Researcher: The target is precorrin-2 dehydrogenase from Bacillaceae, and the binder is a nanobody. What is the site like?

Modeller: It combines loops and strand residues with a helical surface bearing both hydrophobic and polar side chains. All structures and outcomes here come from computation, not from experiment.

Researcher: The target sequence is: MLYPMMMNLKGKSAVIIGGGAIAERKAAGLIEAGAAVTIISPQVTAGLCKLISEEKCTWKEKCFENKDAAGFFIIIAATDNLLVNREVKQAASDNQLVLMIDDPHLSDFQVPAMVRRGKLTLTVSTDGASPKLAKKIKKQLSQTYDERYVNYLEFLQQSRRFILENVRDPAWKSRLLEQMISDEFLHETDRKAAFQKLYESYLTGMGQSRTL

The starting nanobody, numbered sequentially rather than by an antibody scheme, is: EVQLVESGGGVVQPGGSLRLSCAASGFTFSDYMMYWYRQAAGIERELIAAIGRQGFTLYVDSVKGRFTISRDNSENTMYLQMNSLRAEDTGLYYCARAEQARGYKGLRKSNVGSWGQGTLVTVSS

Modelled complex:
């Protein structure tokens, strides 16, 4: 059973052995997560060419040699040749994390399918028990947690910061934070205005008087 | 010039064993993946075993557990140890080299760069 975790890759190096569609998808994901990505392949897709030209990753236009594994935190073996992929795994040291595209049993981690909505990340794993159920659940999550959540999480972050800085009473703090996650705020056309109105209601409920 | 020369074929009874050799020359042997192919009468050549530069092996299901591919890079030679031979193993056995050194392309026949002449293996009861 795999241990689920969110890994911070900022400042970490990764090498991908291969230049096909799988290598392209893994490179894009690693770049987004902040890794310094190197591609080692004699040929690359047009999509990888674009990333390389934008200086988002580095390309070594060659085939893999054992010494190429050194110095990387993450190694991905993603060629069409199973024998090359095995050579990549053998060249890795014990302190390197290896993903074998063709062999989960030789891999140190998996990259699950995910639904991402800005700050919201959702993943589904059934440990291979039912790929069809995992796909169904992912589809349901994608429809339930749609693109509205991108801006909603930004709003929630800002509103939470305001509440923590300006509300002293723990009970009111909890009530306000709970109200922010209601369906009314998710569906609200002007969340900033709705929040201001809620906060003014809190101030009134405290019975605070203004003198001057 | 790339040359691949097979030897060790012959006639053997079912359940018997043979050891094939492939002597390679004209290229840096240690840089290439090497293959054994088999051609039975009326059938196209089919991959039966492959060996990587550092000795990792792949086999088709019909020979797995019975055949062992190996290589000696210092002698520029590839081997196929064939045990528990069956009548359906009868055919012409070819040594083959990948088209490119250290290539990433899959194990398709179209990715073979060089072939030997073949050595005949006959398994008869």
């Amino acid at each position: 059973m795999l241990y689920p975790m969110m890994m911070n890759l900022k400042g970490k190096s990764a090498v991908i052995i291969g230049g096909g569609a799988i290598a392209e998808r893994k490179a894009a994901g690693l770049i987004e997560a902040g890794a310094a990505v190197t591609i080692i392949s004699p040929q690359v897709t047009a999509g990888l060419c674009k990333l390389i030209s934008e200086e988002k990753c580095t390309w070594k236009e060659k085939c893999f040699e054992n010494k190429d594994a050194a110095g990387f935190f993450i190694i991905i073996a993603a060629t069409d040749n199973l024998l090359v992929n095995r050579e990549v795994k053998q060249a890795a040291s014990d302190n390197q994390l290896v993903l074998m595209i063709d062999d989960p049993h030789l891999s140190d981690f998996q990259v699950p399918a995910m639904v991402r909505r800005g700050k919201l990340t959702l993943t589904v794993s059934t440990d291979g028990a039912s790929p069809k159920l995992a796909k169904k659940i992912k589809k349901q999550l994608s429809q339930t947690y749609d693109e509205r959540y991108v801006n909603y999480l930004e709003f929630l972050q800002q509103s939470r910061r305001f509440i923590l800085e300006n509300v002293r009473d723990p009970a009111w703090k909890s009530r306000l934070l709970e109200q922010m996650i209601s369906d009314e705020f998710l569906h609200e056309t002007d969340r900033k205005a709705a929040f201001q109105k809620l906060y003014e209601s809190y101030l009134t409920g405290m019975g605070q008087s203004r003198t001057l | 010039e790339v040359q691949l020369v097979e030897s060790g074929g012959g006639v053997v009874q079912p359940g018997g064993s043979l050891r094939l050799s492939c002597a390679a020359s004209g290229f840096t042997f240690s840089d290439y993946m090497m293959y054994w192919y088999r051609q039975a009468a009326g059938i196209e050549r089919e991959l039966i075993a492959a060996i990587g530069r550092q000795g990792f092996t792949l086999y088709v299901d019909s020979v797995k557990g019975r055949f062992t591919i190996s290589r000696d890079n210092s002698e520029n030679t590839m081997y196929l140890q064939m045990n528990s031979l069956r009548a359906e193993d009868t055919g012409l056995y070819y040594c083959a080299r990948a088209e490119q050194a250290r290539g990433y392309k899959g194990l398709r026949k179209s990715n073979v760069g060089s072939w030997g002449q073949g050595t005949l293996v006959t398994v008869s009861s």

What does Y104F in CDR3 do?

Modeller: It is a predicted loss. Binder Y104 nestles among target residues including I17, P42, C63, F64 and V84, and hydrogen-bonds to the backbones of I40 and F64. The phenylalanine variant cannot be placed reliably, which suggests that the missing hydroxyl helps seat the ring.

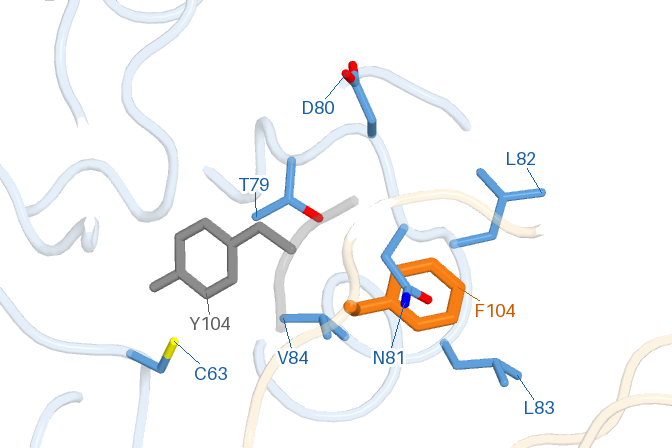
Y104F is overlaid on the earlier pose, with the old side chain gray, the new one orange and target residues, including C63, T79 and V84, blue. Throughout, dashed lines are the polar contacts of just the one model drawn; the description keeps to bonds found in a majority of the models.

Researcher: And G103S, next door?

Modeller: The modelled interaction gets stronger, making this the running best. Glycine only grazes target C63, N81 and V84, whereas serine forms a backbone hydrogen bond to N81. Being less flexible, serine may hold the loop in a suitable shape.

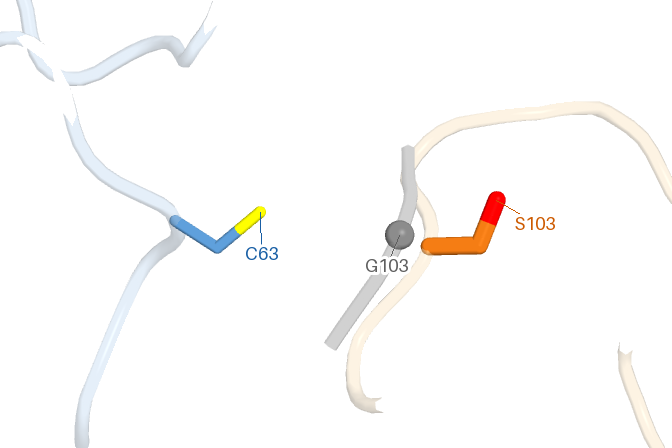
G103S is shown beside target C63.

Researcher: How does Y104F fare with that serine present?

Modeller: It is expected to be a much weaker binder. In the running best, tyrosine keeps its bonds to target I40 and F64, and its backbone pairs with D80 as well as N81. Phenylalanine again leaves the pose uncertain, so the serine apparently cannot compensate for the hydroxyl.

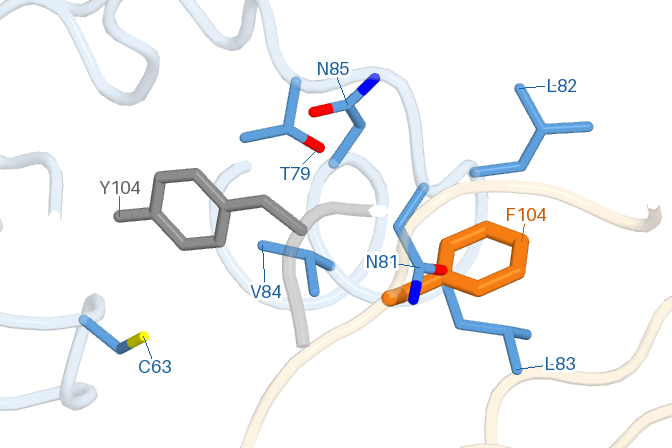
Y104F is overlaid on the earlier pose near target C63, T79 and N81.

Researcher: What about L107Q, further along CDR3?

Modeller: That brings a large predicted loss. Leucine only brushes target D80, N81 and L83, yet the glutamine variant has no dependable pose. Such light contacts don't explain so large an effect.

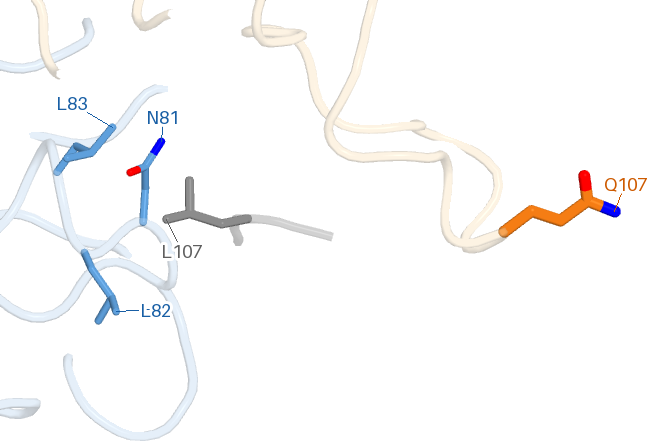
L107Q is overlaid on the earlier pose beside target N81, L82 and L83.

Researcher: And Y104K?

Modeller: It is a far poorer predicted binder, with no trustworthy placement. A flexible, charged lysine probably reproduces neither the ring's broad packing nor the bonds to the target backbone at I40 and F64. Tyrosine stays.

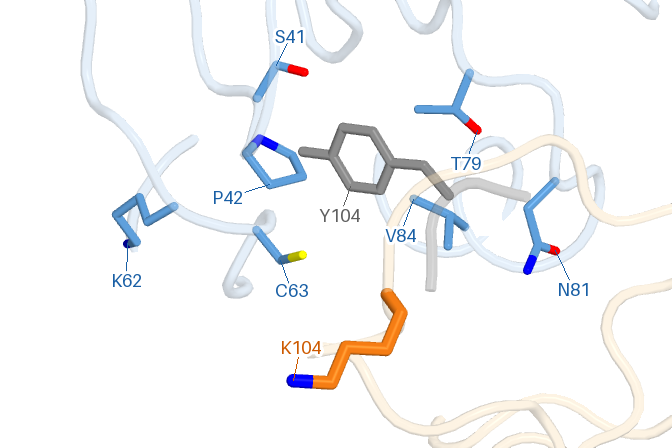
Y104K is overlaid on the earlier pose among target P42, C63 and V84.

Researcher: What happens with R53K in CDR2?

Modeller: The modelled interaction gets weaker. Arginine makes both a salt bridge and a backbone hydrogen bond with target E87, while lysine keeps only the backbone bond. It may be costly to keep a long, charged side chain here without pairing it.

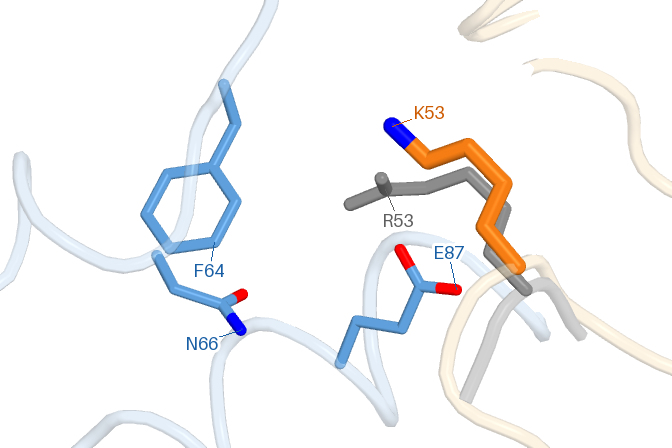
R53K is shown with target F64, N66 and E87.

Researcher: And M33Q in CDR1?

Modeller: This is expected to be a much stronger binder, and it becomes the running best. Methionine lies against target N81, L83 and V84. Glutamine retains the L83 contact and hydrogen-bonds to N81, so an amide of similar length seems to suit this partly polar spot.

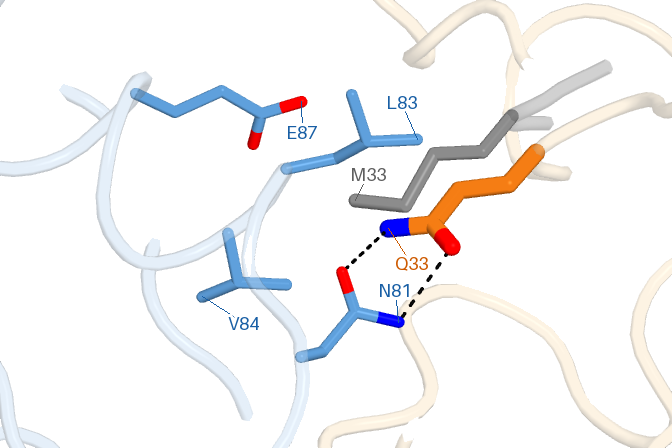
M33Q is shown with target N81, L83 and V84.

Researcher: Back in CDR3, what does S103R do?

Modeller: It gives a large predicted loss. Serine has its backbone bond to target N81, but with arginine no reliable pose emerges. Since glycine and serine are both accommodated, the position may have room only for small residues.

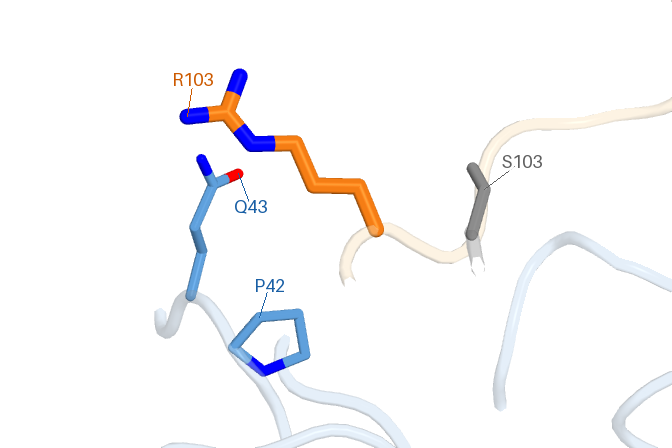
S103R is overlaid on the earlier pose near target P42 and Q43.

Researcher: How about G106Y in the same loop?

Modeller: It is a poorer predicted binder. Glycine scarcely meets target D80 and N81, while tyrosine rests against D80 and hydrogen-bonds to it. The added contacts don't account for the result, though the loop may need glycine's backbone freedom.

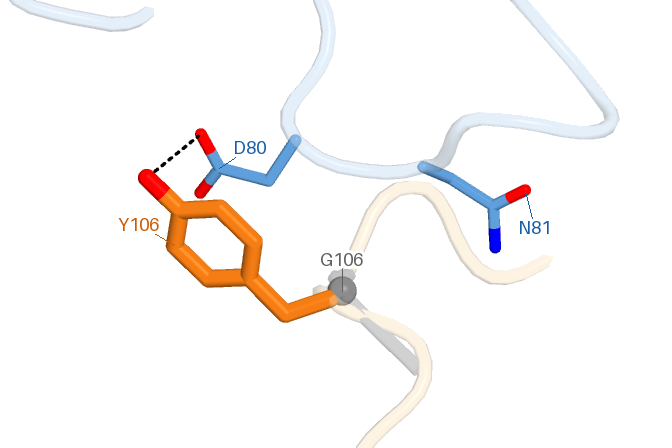
G106Y is shown beside target D80 and N81.

Researcher: What does Q33L do in CDR1?

Modeller: The modelled interaction gets much weaker. Leucine still touches target L83 but cannot make glutamine's hydrogen bond to N81. Together with the methionine comparison, this points to a preference for a polar tip over a purely hydrophobic side chain.

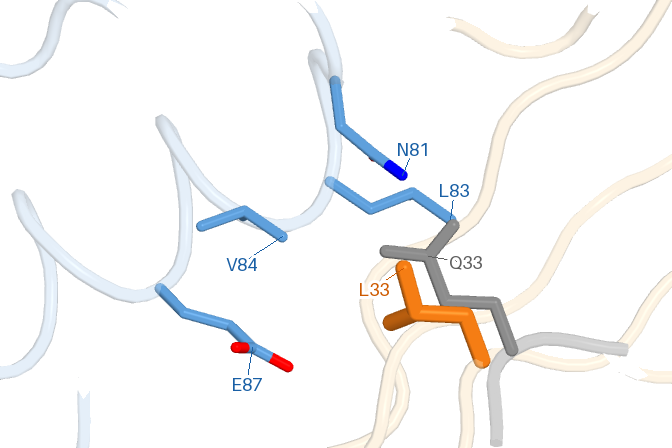
Q33L is shown with target N81, L83 and V84.

Researcher: And K105Y in CDR3?

Modeller: That is a predicted loss. The backbone bond to target N81 survives, tyrosine adds a hydrogen bond to target Q43, and binder Q54 gains one to target E87. However, binder R53 loses its salt bridge, and binder Y104 its packing against target F64. The disturbance around Y104 may outweigh the new bonds.

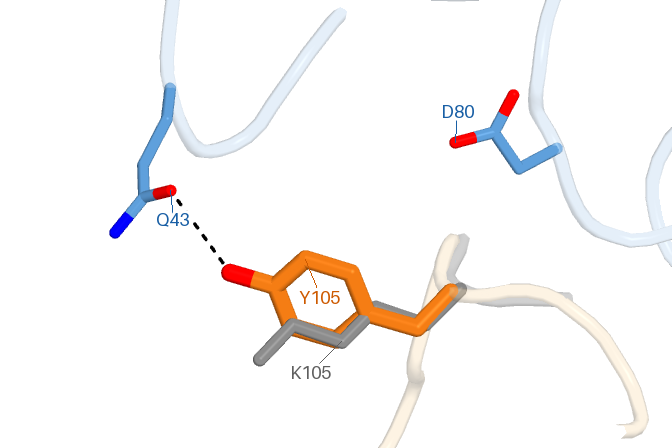
K105Y is shown near target Q43 and D80.

Researcher: What about R53P in CDR2?

Modeller: It is a better predicted binder and is carried forward. Proline gives up both of arginine's bonds to target E87 and makes no lasting contact. Binder Q54 gains packing against target N66, while binder Q33 loses its bond to target N81 and binder F56 its contact with target Q90. The contacts alone don't explain the gain. Proline may stiffen CDR2 in a useful shape, which lysine would not do.

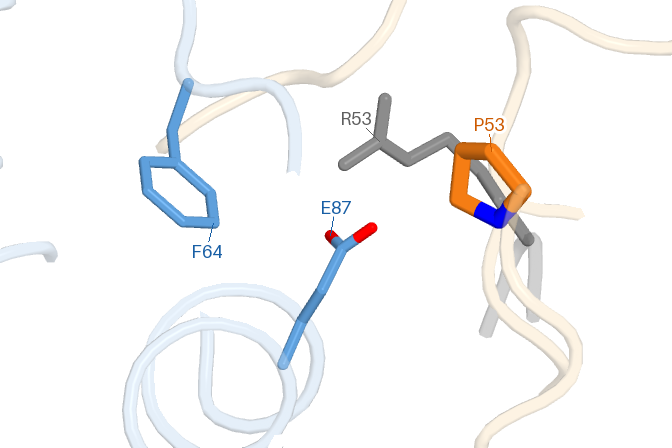
R53P is shown with target F64 and E87.

Researcher: How does R102W in CDR3 fare?

Modeller: It is expected to be a weaker binder. Arginine lies against target C63 and E65, but tryptophan keeps only C63. Elsewhere, binder Q33, Q54 and F56 gain contacts with target N81, E65 and L83, respectively, while binder Q54, Y104 and L107 lose those with target N66, F64 and L83. With so many shifts, no single cause is clear.

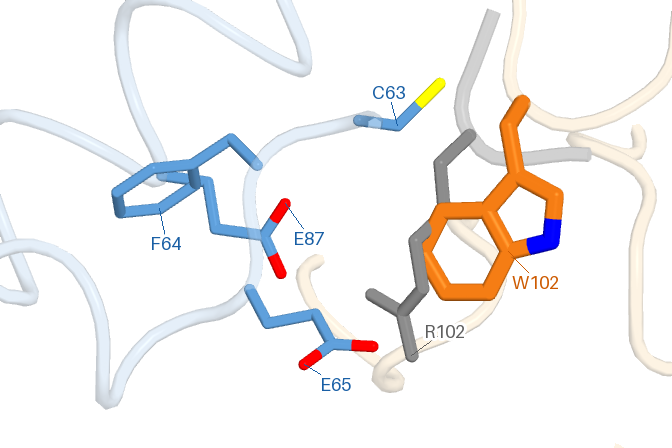
R102W is shown with target C63, F64 and E65.

Researcher: And R102F?

Modeller: The modelled interaction weakens here too. Phenylalanine likewise keeps target C63 without E65, and packing is lost between binder Q54 and target N66, and between binder Y104 and target F64. Both aromatic substitutions suggest that arginine better suits the acidic E65 and helps keep the nearby tyrosine seated.

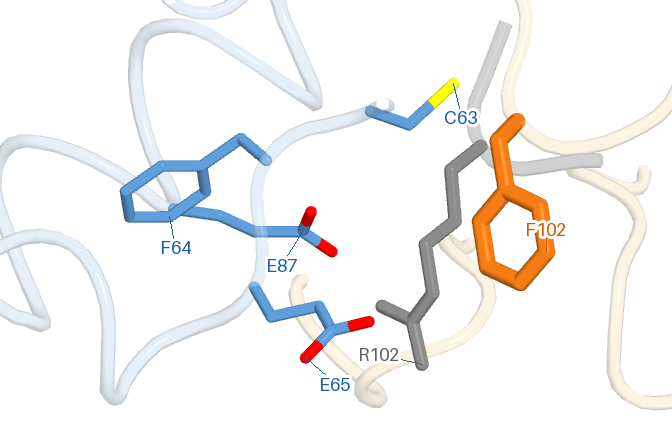
R102F is shown with target C63, F64 and E65.

Researcher: What does F56T do in CDR2?

Modeller: It yields a predicted gain and joins the running best. Phenylalanine leans only on target R86, whereas threonine fits against L83, R86, E87 and Q90 and hydrogen-bonds to Q90. Binder Q54 loses its packing against target E87. A small polar side chain probably sits closer to this helix than the ring can.

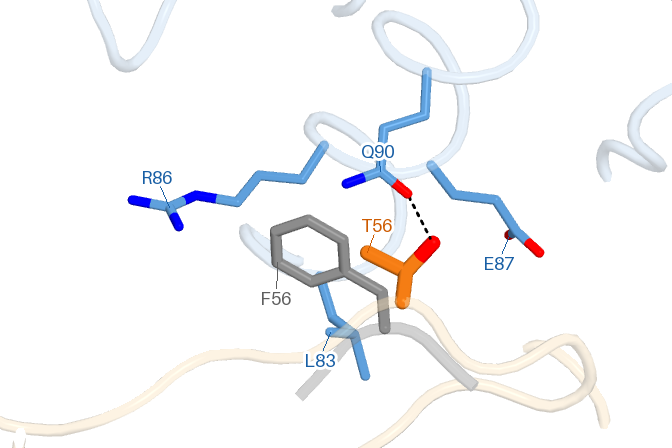
F56T is shown with target L83, R86, E87 and Q90.

Researcher: And Y35L in CDR1?

Modeller: Predicted binding is about the same, so tyrosine stays. It only skims target N81, and leucine has no persistent contact. Binder Q33 regains its bond to target N81, and the backbone of binder T57 bonds to target R86, without a clear net benefit.

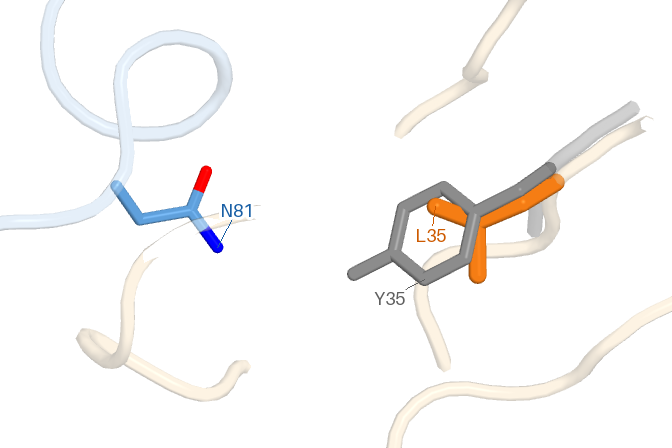
Y35L is shown near target N81.

Researcher: What about Q54N in CDR2?

Modeller: The modelled interaction is essentially unchanged in strength, and glutamine stays. Asparagine preserves the hydrogen bond to target N66, adds one to E87 and packs against both. Either amide seems adequate.

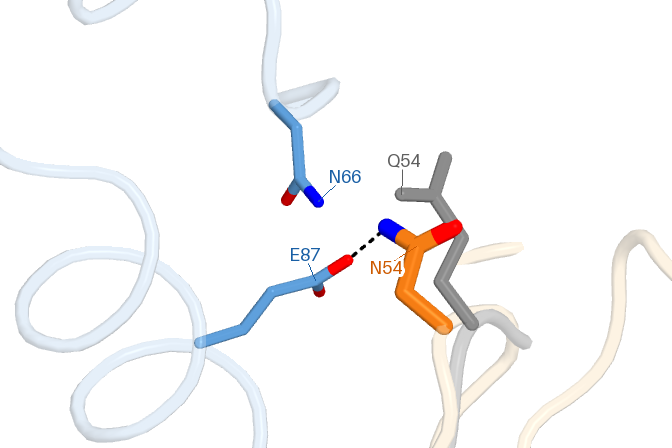
Q54N is shown with target N66 and E87.

Researcher: Which design is best overall?

Modeller: The one carrying M33Q+R53P+F56T+G103S, which has a confidently modelled interface and is expected to be a much stronger binder than the start. Its sequence is: EVQLVESGGGVVQPGGSLRLSCAASGFTFSDYQMYWYRQAAGIERELIAAIGPQGTTLYVDSVKGRFTISRDNSENTMYLQMNSLRAEDTGLYYCARAEQARSYKGLRKSNVGSWGQGTLVTVSS

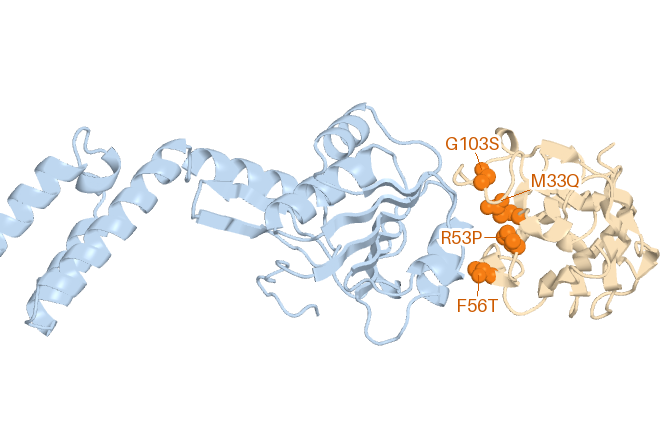
The whole final complex shows the target in pale blue and the binder in pale orange, with the side chains from M33Q+R53P+F56T+G103S as orange spheres.

Researcher: So what does this target want from a binder?

Modeller: The predictions favor tyrosine at binder position 104 as the anchor, with its ring enclosed and its hydroxyl available to the target backbone. Around it, they favor a small serine at 103 and lysine at 105, both bonding through their backbones to target N81, and arginine at 102 beside target E65. In the binder's other loops, they favor glutamine at 33, proline at 53, an amide at 54 for target N66, and threonine at 56, which joins binder L58 against the target helix.

They disfavor phenylalanine or lysine at binder position 104, arginine at 103, aromatic rings at 102, 105 or 106, glutamine at 107, lysine at 53 and hydrophobic residues at 33. Extra hydrogen bonds alone do not reliably make a better predicted binder.